# Designing a minibinder for Kordia DNA topoisomerase IV

The target is DNA topoisomerase IV from Kordia.

Target sequence: MKNYIFSICILIVFSSCYQAELNCNDFKTGTFEFTYEIDGVTKTGKSVRTDTLSIDYYDNKIDTFTIRWVNECEFIGQKLRPLNYPDSKPIQMKILSTTENSYLLEYNLLEDPSTKKRGTVIKLN

Starting binder sequence: QNEATESFASALRAILEVKDENGGKKIPKPAMDILKEFAEKNKDKLTKEQRELYEEVLRRYRQQ

Co-folded model of the target and the binder:
Amino acid sequence: MKNYIFSICILIVFSSCYQAELNCNDFKTGTFEFTYEIDGVTKTGKSVRTDTLSIDYYDNKIDTFTIRWVNECEFIGQKLRPLNYPDSKPIQMKILSTTENSYLLEYNLLEDPSTKKRGTVIKLN
Amino acid sequence: QNEATESFASALRAILEVKDENGGKKIPKPAMDILKEFAEKNKDKLTKEQRELYEEVLRRYRQQ
């Protein structure tokens, strides 16, 4: 029992060393295509992100968000000029993994983690 | 009157505010392309005020 527990811990450490590099800085700005869900249906949208602003086209709407990075892989979006109070709520966004040209995004209302969803984002440049 | 064109107008106002506040910070071409696509798809739905707002953004883009 004890020897197997020690061996399992060693294997976990080595597996962590093999894991692919997380390159969030490659995705700070650019032109992106992203997925989202409405009523269980996966749809796509476009986003243009600068160092301070995101302009998103999705669901036949254009929204603008202010962008604030809280660490290398996590940022907060808040709609600039929201139409109503629910529209004003900040969205927490976390980059969970990256490839050369894409990332997995986890996002939720900052105040309500139970709203957590995931989407794939592809950098188009 | 619909929510999509009101959101478009709000986005245009936000862009103009950022550009004014940052000493004429440039509108990225891909952002302008998104705005042009929406405006073309929805040209029959824009109010006069919303069309004028779009033309102002377009004019500033051309002059930057």

All structures and binding effects described here are computed, not measured.

## 1. S7M+P28Q+N42T

Binder S7, in helix 1, hydrogen-bonds to target D63 and the I62 backbone, while binder P28 and N42 only graze the target. Could S7M+P28Q+N42T weaken the interaction?

Yes, it is predicted to weaken it greatly. M7 rests against target K61 and L83 but cannot make serine's hydrogen bonds, which may contribute to the loss.

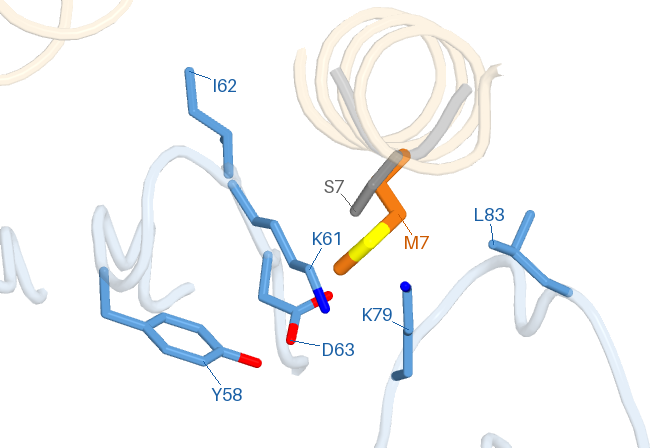
S7M (old side chain gray, new orange) with target residues in blue, including K61, I62, D63 and L83. Here and below, any dashes link polar atoms that lie close in one sampled model; only those that persist from model to model count as bonds in the text.

## 2. E37Q+F38Y+K41H

In helix 2, E37 touches target Y57, K41 brushes it, and F38 contacts target Y57, N60 and I62. Is E37Q+F38Y+K41H a help, a hindrance or neither?

Neither, by prediction. Q37 and H41 make no lasting contact, but Y38 still meets target Y57 and I62, suggesting either aromatic ring serves.

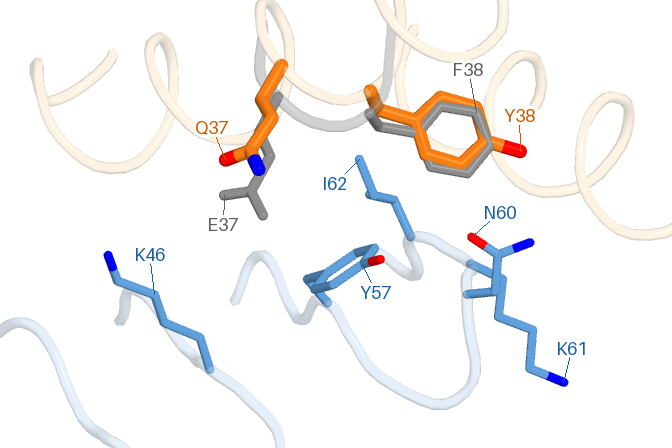
F38Y and E37Q with target Y57, N60 and I62.

## 3. A4H

A4, in helix 1, scarcely reaches target N60 and K61. Is the A4H mutant a tighter or looser binder than the running best?

Tighter, as modelled, and it becomes the running best. The larger histidine lies against both residues and hydrogen-bonds to the target N60 backbone, probably anchoring this end of the helix. Binder S7 also gains a hydrogen bond to target K79.

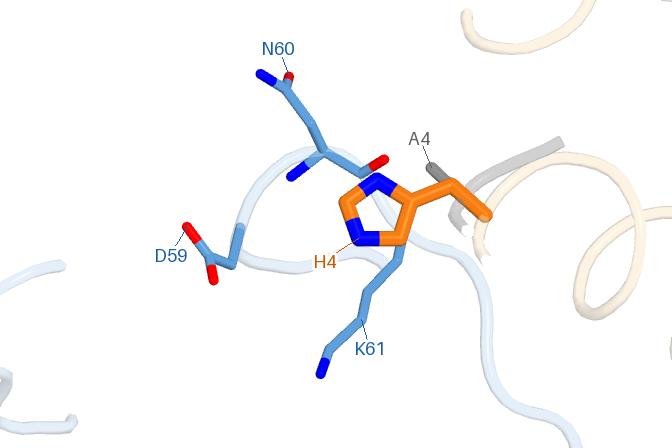
A4H with target D59, N60 and K61.

## 4. H4D+A11L+I34A

H4 contacts target N60 and K61, A11 skims target I62 and T64, and I34 leans on target Y57 and I62. Could H4D+A11L+I34A weaken binding?

Yes, severely, according to the prediction. No reliable bound arrangement emerges, so contacts cannot explain the result. Crowding at position 11 and lost packing at 4 and 34 are possibilities.

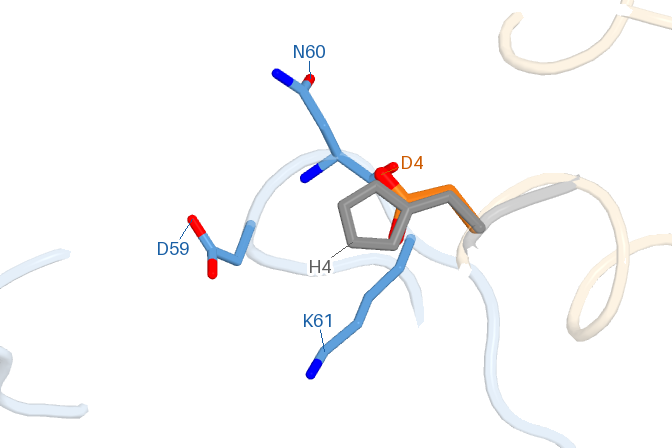
H4D laid onto the earlier design's pose, with target D59, N60 and K61.

## 5. L35F

L35, in helix 2, sits against target I62. What is your verdict on L35F: help, hindrance or neither?

A predicted help, and it is carried forward. F35 meets target I55, a nonpolar partner that plausibly suits its broad ring. Elsewhere, H4 and S7 lose hydrogen bonds, while the binder gains one to target Y57, along with packing against target R81 and L83.

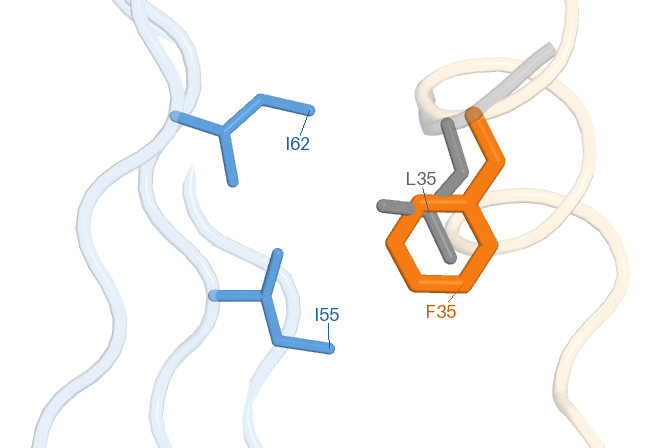
L35F with target I55 and I62.

## 6. E3Y+P28D+F35L

E3 touches target L83, loop residue P28 grazes target V48 and T50, and F35 contacts target I55. Does E3Y+P28D+F35L bind more tightly or more loosely?

Far more loosely, in the prediction. Y3 and D28 keep similar contacts, but L35 gives up target I55. Undoing the favorable L35F probably accounts for part of the drop.

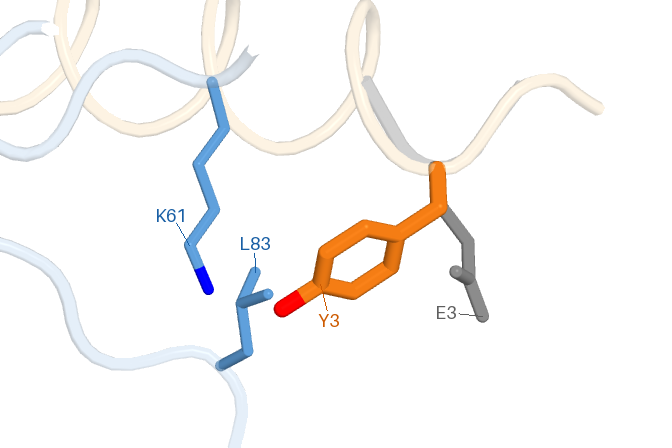
E3Y with target K61 and L83, the old binder laid onto the new pose.

## 7. I34F

I34, in helix 2, nestles against target Y57 and I62. Could I34F weaken the interaction?

Yes, it is expected to. F34 spreads over target K46, S47, V48, I55 and Y57 but leaves I62. Although the ring touches more residues, the compact, branched isoleucine seems to fit better.

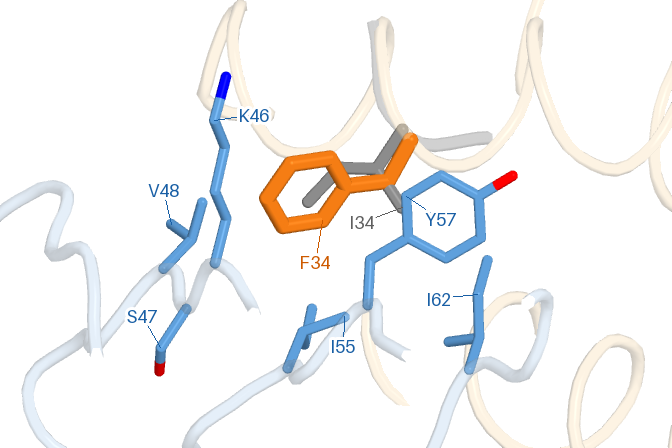
I34F with target K46, S47, V48, I55, Y57 and I62.

## 8. P30R

P30, early in helix 2, rests on target T31. Would P30R help binding, hinder it or do neither?

It is predicted to hinder it. R30 touches target T31 and V48, while binder K25 loses its salt bridge to target D51. Proline's rigidity may help position the helix and the preceding loop.

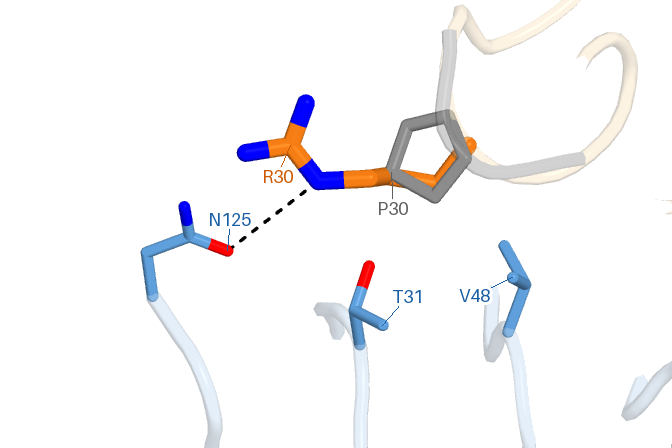
P30R with target T31, V48 and N125.

## 9. E6Q+A11R+P30W

E6 brushes target R81, A11 lies just within reach of target I62 and T64, and P30 meets target T31. Is E6Q+A11R+P30W tighter or looser than the running best?

Much looser, as computed, with no dependable structure to explain why. As in mutant 4, a bulky residue replaces A11, hinting at limited room there.

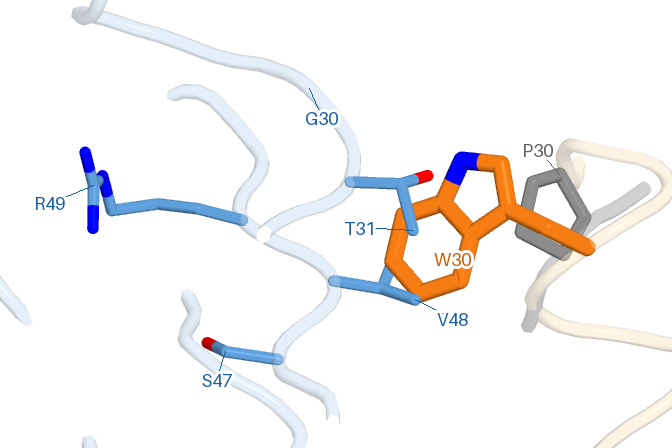
P30W laid onto the earlier design's pose, with target T31, V48 and R49.

## 10. E3D+I34F+E37G

E3 contacts target L83, I34 contacts target Y57 and I62, and E37 hydrogen-bonds to that same tyrosine. Could E3D+I34F+E37G weaken binding?

Yes, a large loss is predicted. D3 keeps its partner, but F34 again leaves target I62, G37 loses contact, and F35 slips off target I55. Glycine may also destabilize helix 2, compounding the cost of I34F.

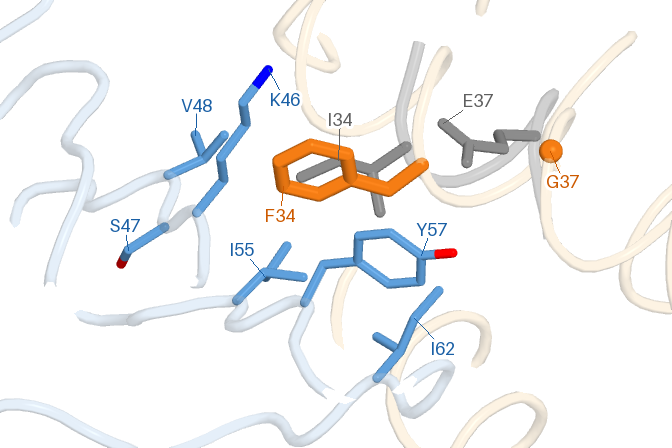
I34F and E37G with target K46, V48, Y57 and I62.

## 11. E3M+K25N+A31I

E3 touches target L83, loop residue K25 forms a salt bridge with target D51, and A31 skims target V48 and I55. Is E3M+K25N+A31I a help, a hindrance or neither?

Neither, really, as modelled. M3 keeps its contact and I31 presses against target V48 and I55, but the salt bridge goes, and P30 and F35 lose packing. Gains and losses may cancel.

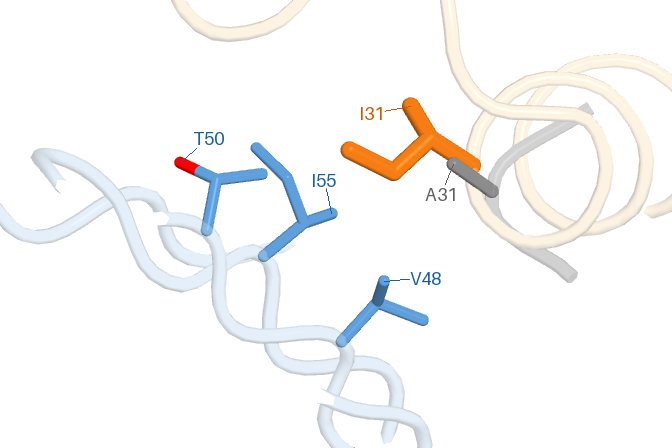
A31I with target V48, T50 and I55.

## 12. F8L+A14I+F35I

Binder F8, A14 and F35 lie against target I62, L53 and I55, respectively. Does F8L+A14I+F35I tighten or loosen binding?

It loosens predicted binding sharply. L8 retains target I62, I14 shifts to target T64, L80 and R81, and I35 only grazes target I62. Losing the ring at 35 is again a suspect, though the other mutations may share responsibility.

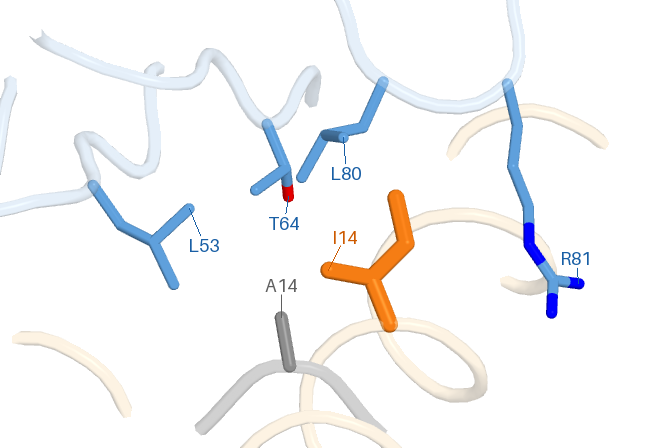
A14I with target L53, T64, L80 and R81.

## 13. K41L

K41, in helix 2, makes glancing contact with target Y57 and N60. Could K41L weaken the interaction?

Unlikely; predicted binding stays similar, and lysine is retained. Leucine touches the same pair just as lightly, suggesting that the charge here matters little.

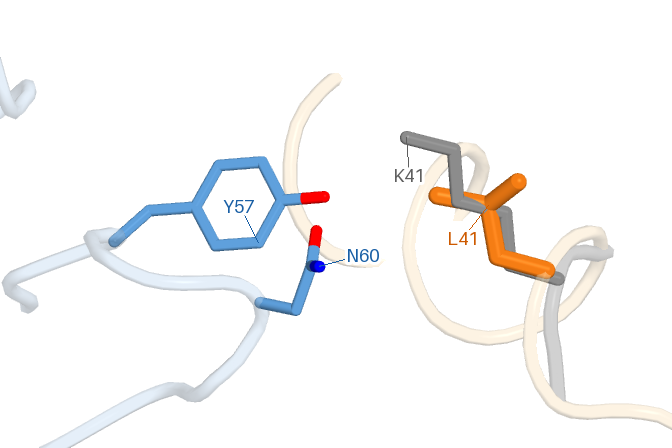
K41L with target Y57 and N60.

## 14. S7N+S10D+K25R

S7 now only brushes target I62 and D63, S10 in helix 1 touches target R81, and K25 pairs with target D51. What is your verdict on S7N+S10D+K25R?

A help, by prediction, and all three mutations enter the running best. Negatively charged D10 forms a salt bridge with target R81, N7 makes only light contacts, and R25 disengages. Binder V18 also meets target T50. The new bridge is a plausible cause, but no mutant isolates it.

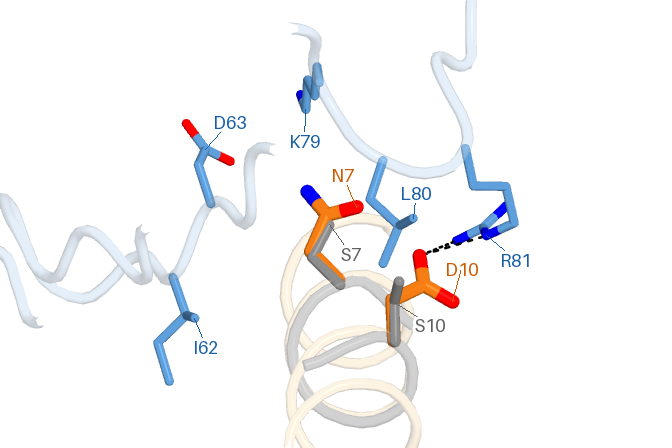
S10D and S7N with target I62, D63, K79 and R81.

## 15. E3V+H4E+I34W

E3 rests on target L83 near the like-charged target D87, H4 meets target K61, and I34 contacts target Y57 and I62. Is E3V+H4E+I34W a tighter or looser binder?

Far looser, the prediction says. V3 hardly reaches the target, E4 keeps its partner, and N42 loses a hydrogen bond to target N60. W34 trades target I62 for K46, S47 and V48, perhaps repeating phenylalanine's poor fit.

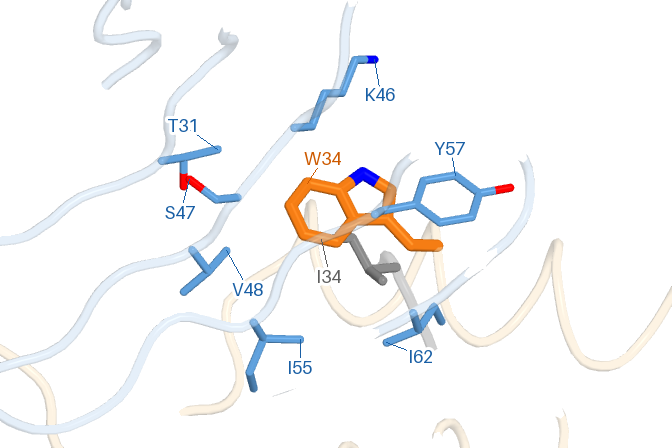
I34W with target K46, S47, V48, Y57 and I62.

## 16. A11S

A11, in helix 1, lightly touches target I62 and T64. Could A11S weaken binding?

Probably not; computed binding is about the same, and alanine stays. The small serine hydrogen-bonds to target T64, which may only repay the cost of removing its hydroxyl from water.

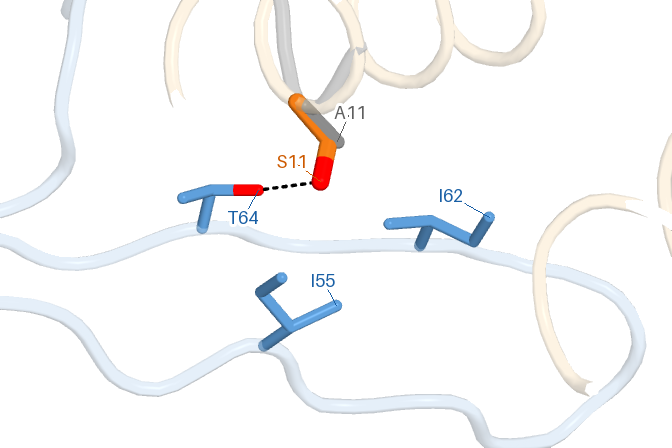
A11S with target I55, I62 and T64.

## 17. K41M

K41 still grazes target Y57 and N60. Does K41M help, hinder or do neither?

Neither is expected, so the running best stands. M41 merely brushes target N60, consistent with a position at the edge of the interface.

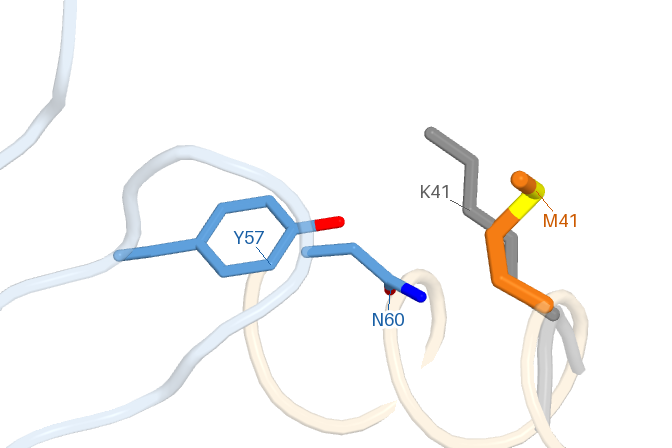
K41M with target Y57 and N60.

## 18. D10S+V18L+I34L

D10 pairs with target R81, loop residue V18 touches target T50, and I34 sits against target Y57 and I62. Relative to the running best, is D10S+V18L+I34L tighter or looser?

Looser, as modelled. L18 keeps its contact, but S10 cannot form the salt bridge, L34 exchanges target I62 for K46 and V48, and E37 loses its hydrogen bond. Any of these losses could contribute.

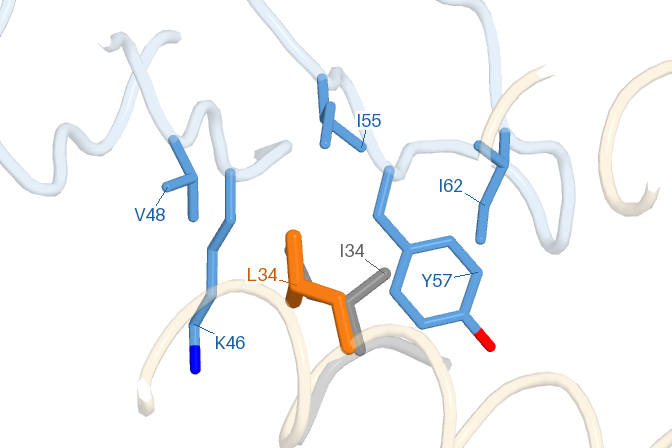
I34L with target K46, V48, Y57 and I62.

## What this target wants from a binder

The best design overall is mutant 14, which carries A4H+S7N+S10D+K25R+L35F. It is predicted to bind far better than the starting design, through a confidently modelled interface.

Final sequence: QNEHTENFADALRAILEVKDENGGRKIPKPAMDIFKEFAEKNKDKLTKEQRELYEEVLRRYRQQ

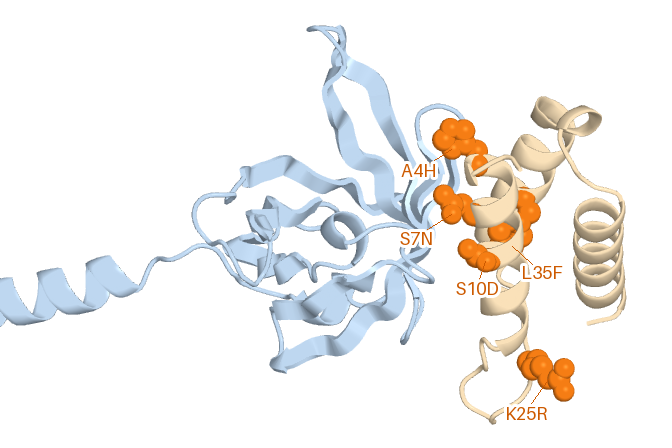
The final complex, with the target pale blue, the binder pale orange and side chains that differ from the start as orange spheres.

The predictions favor a nonpolar center, with binder F8, A14, I15, I34, F35 and F38 covering target L53, I55, Y57 and I62. Single mutations support phenylalanine at 35 and isoleucine at 34, plus histidine at 4 and proline at 30 outside that center. An acidic residue at 10, facing target R81, also appears useful, although that evidence comes from combined mutations. Binder E37 and N42 add hydrogen bonds to target Y57 and N60.

Position 41 tolerates varied side chains, and position 11 accepts alanine or serine. The predictions argue against aromatic rings at 34, arginine at 30 and removing the ring at 35. Bulky residues at 11 and acidic ones at 4 also look risky, though they appear only alongside other mutations.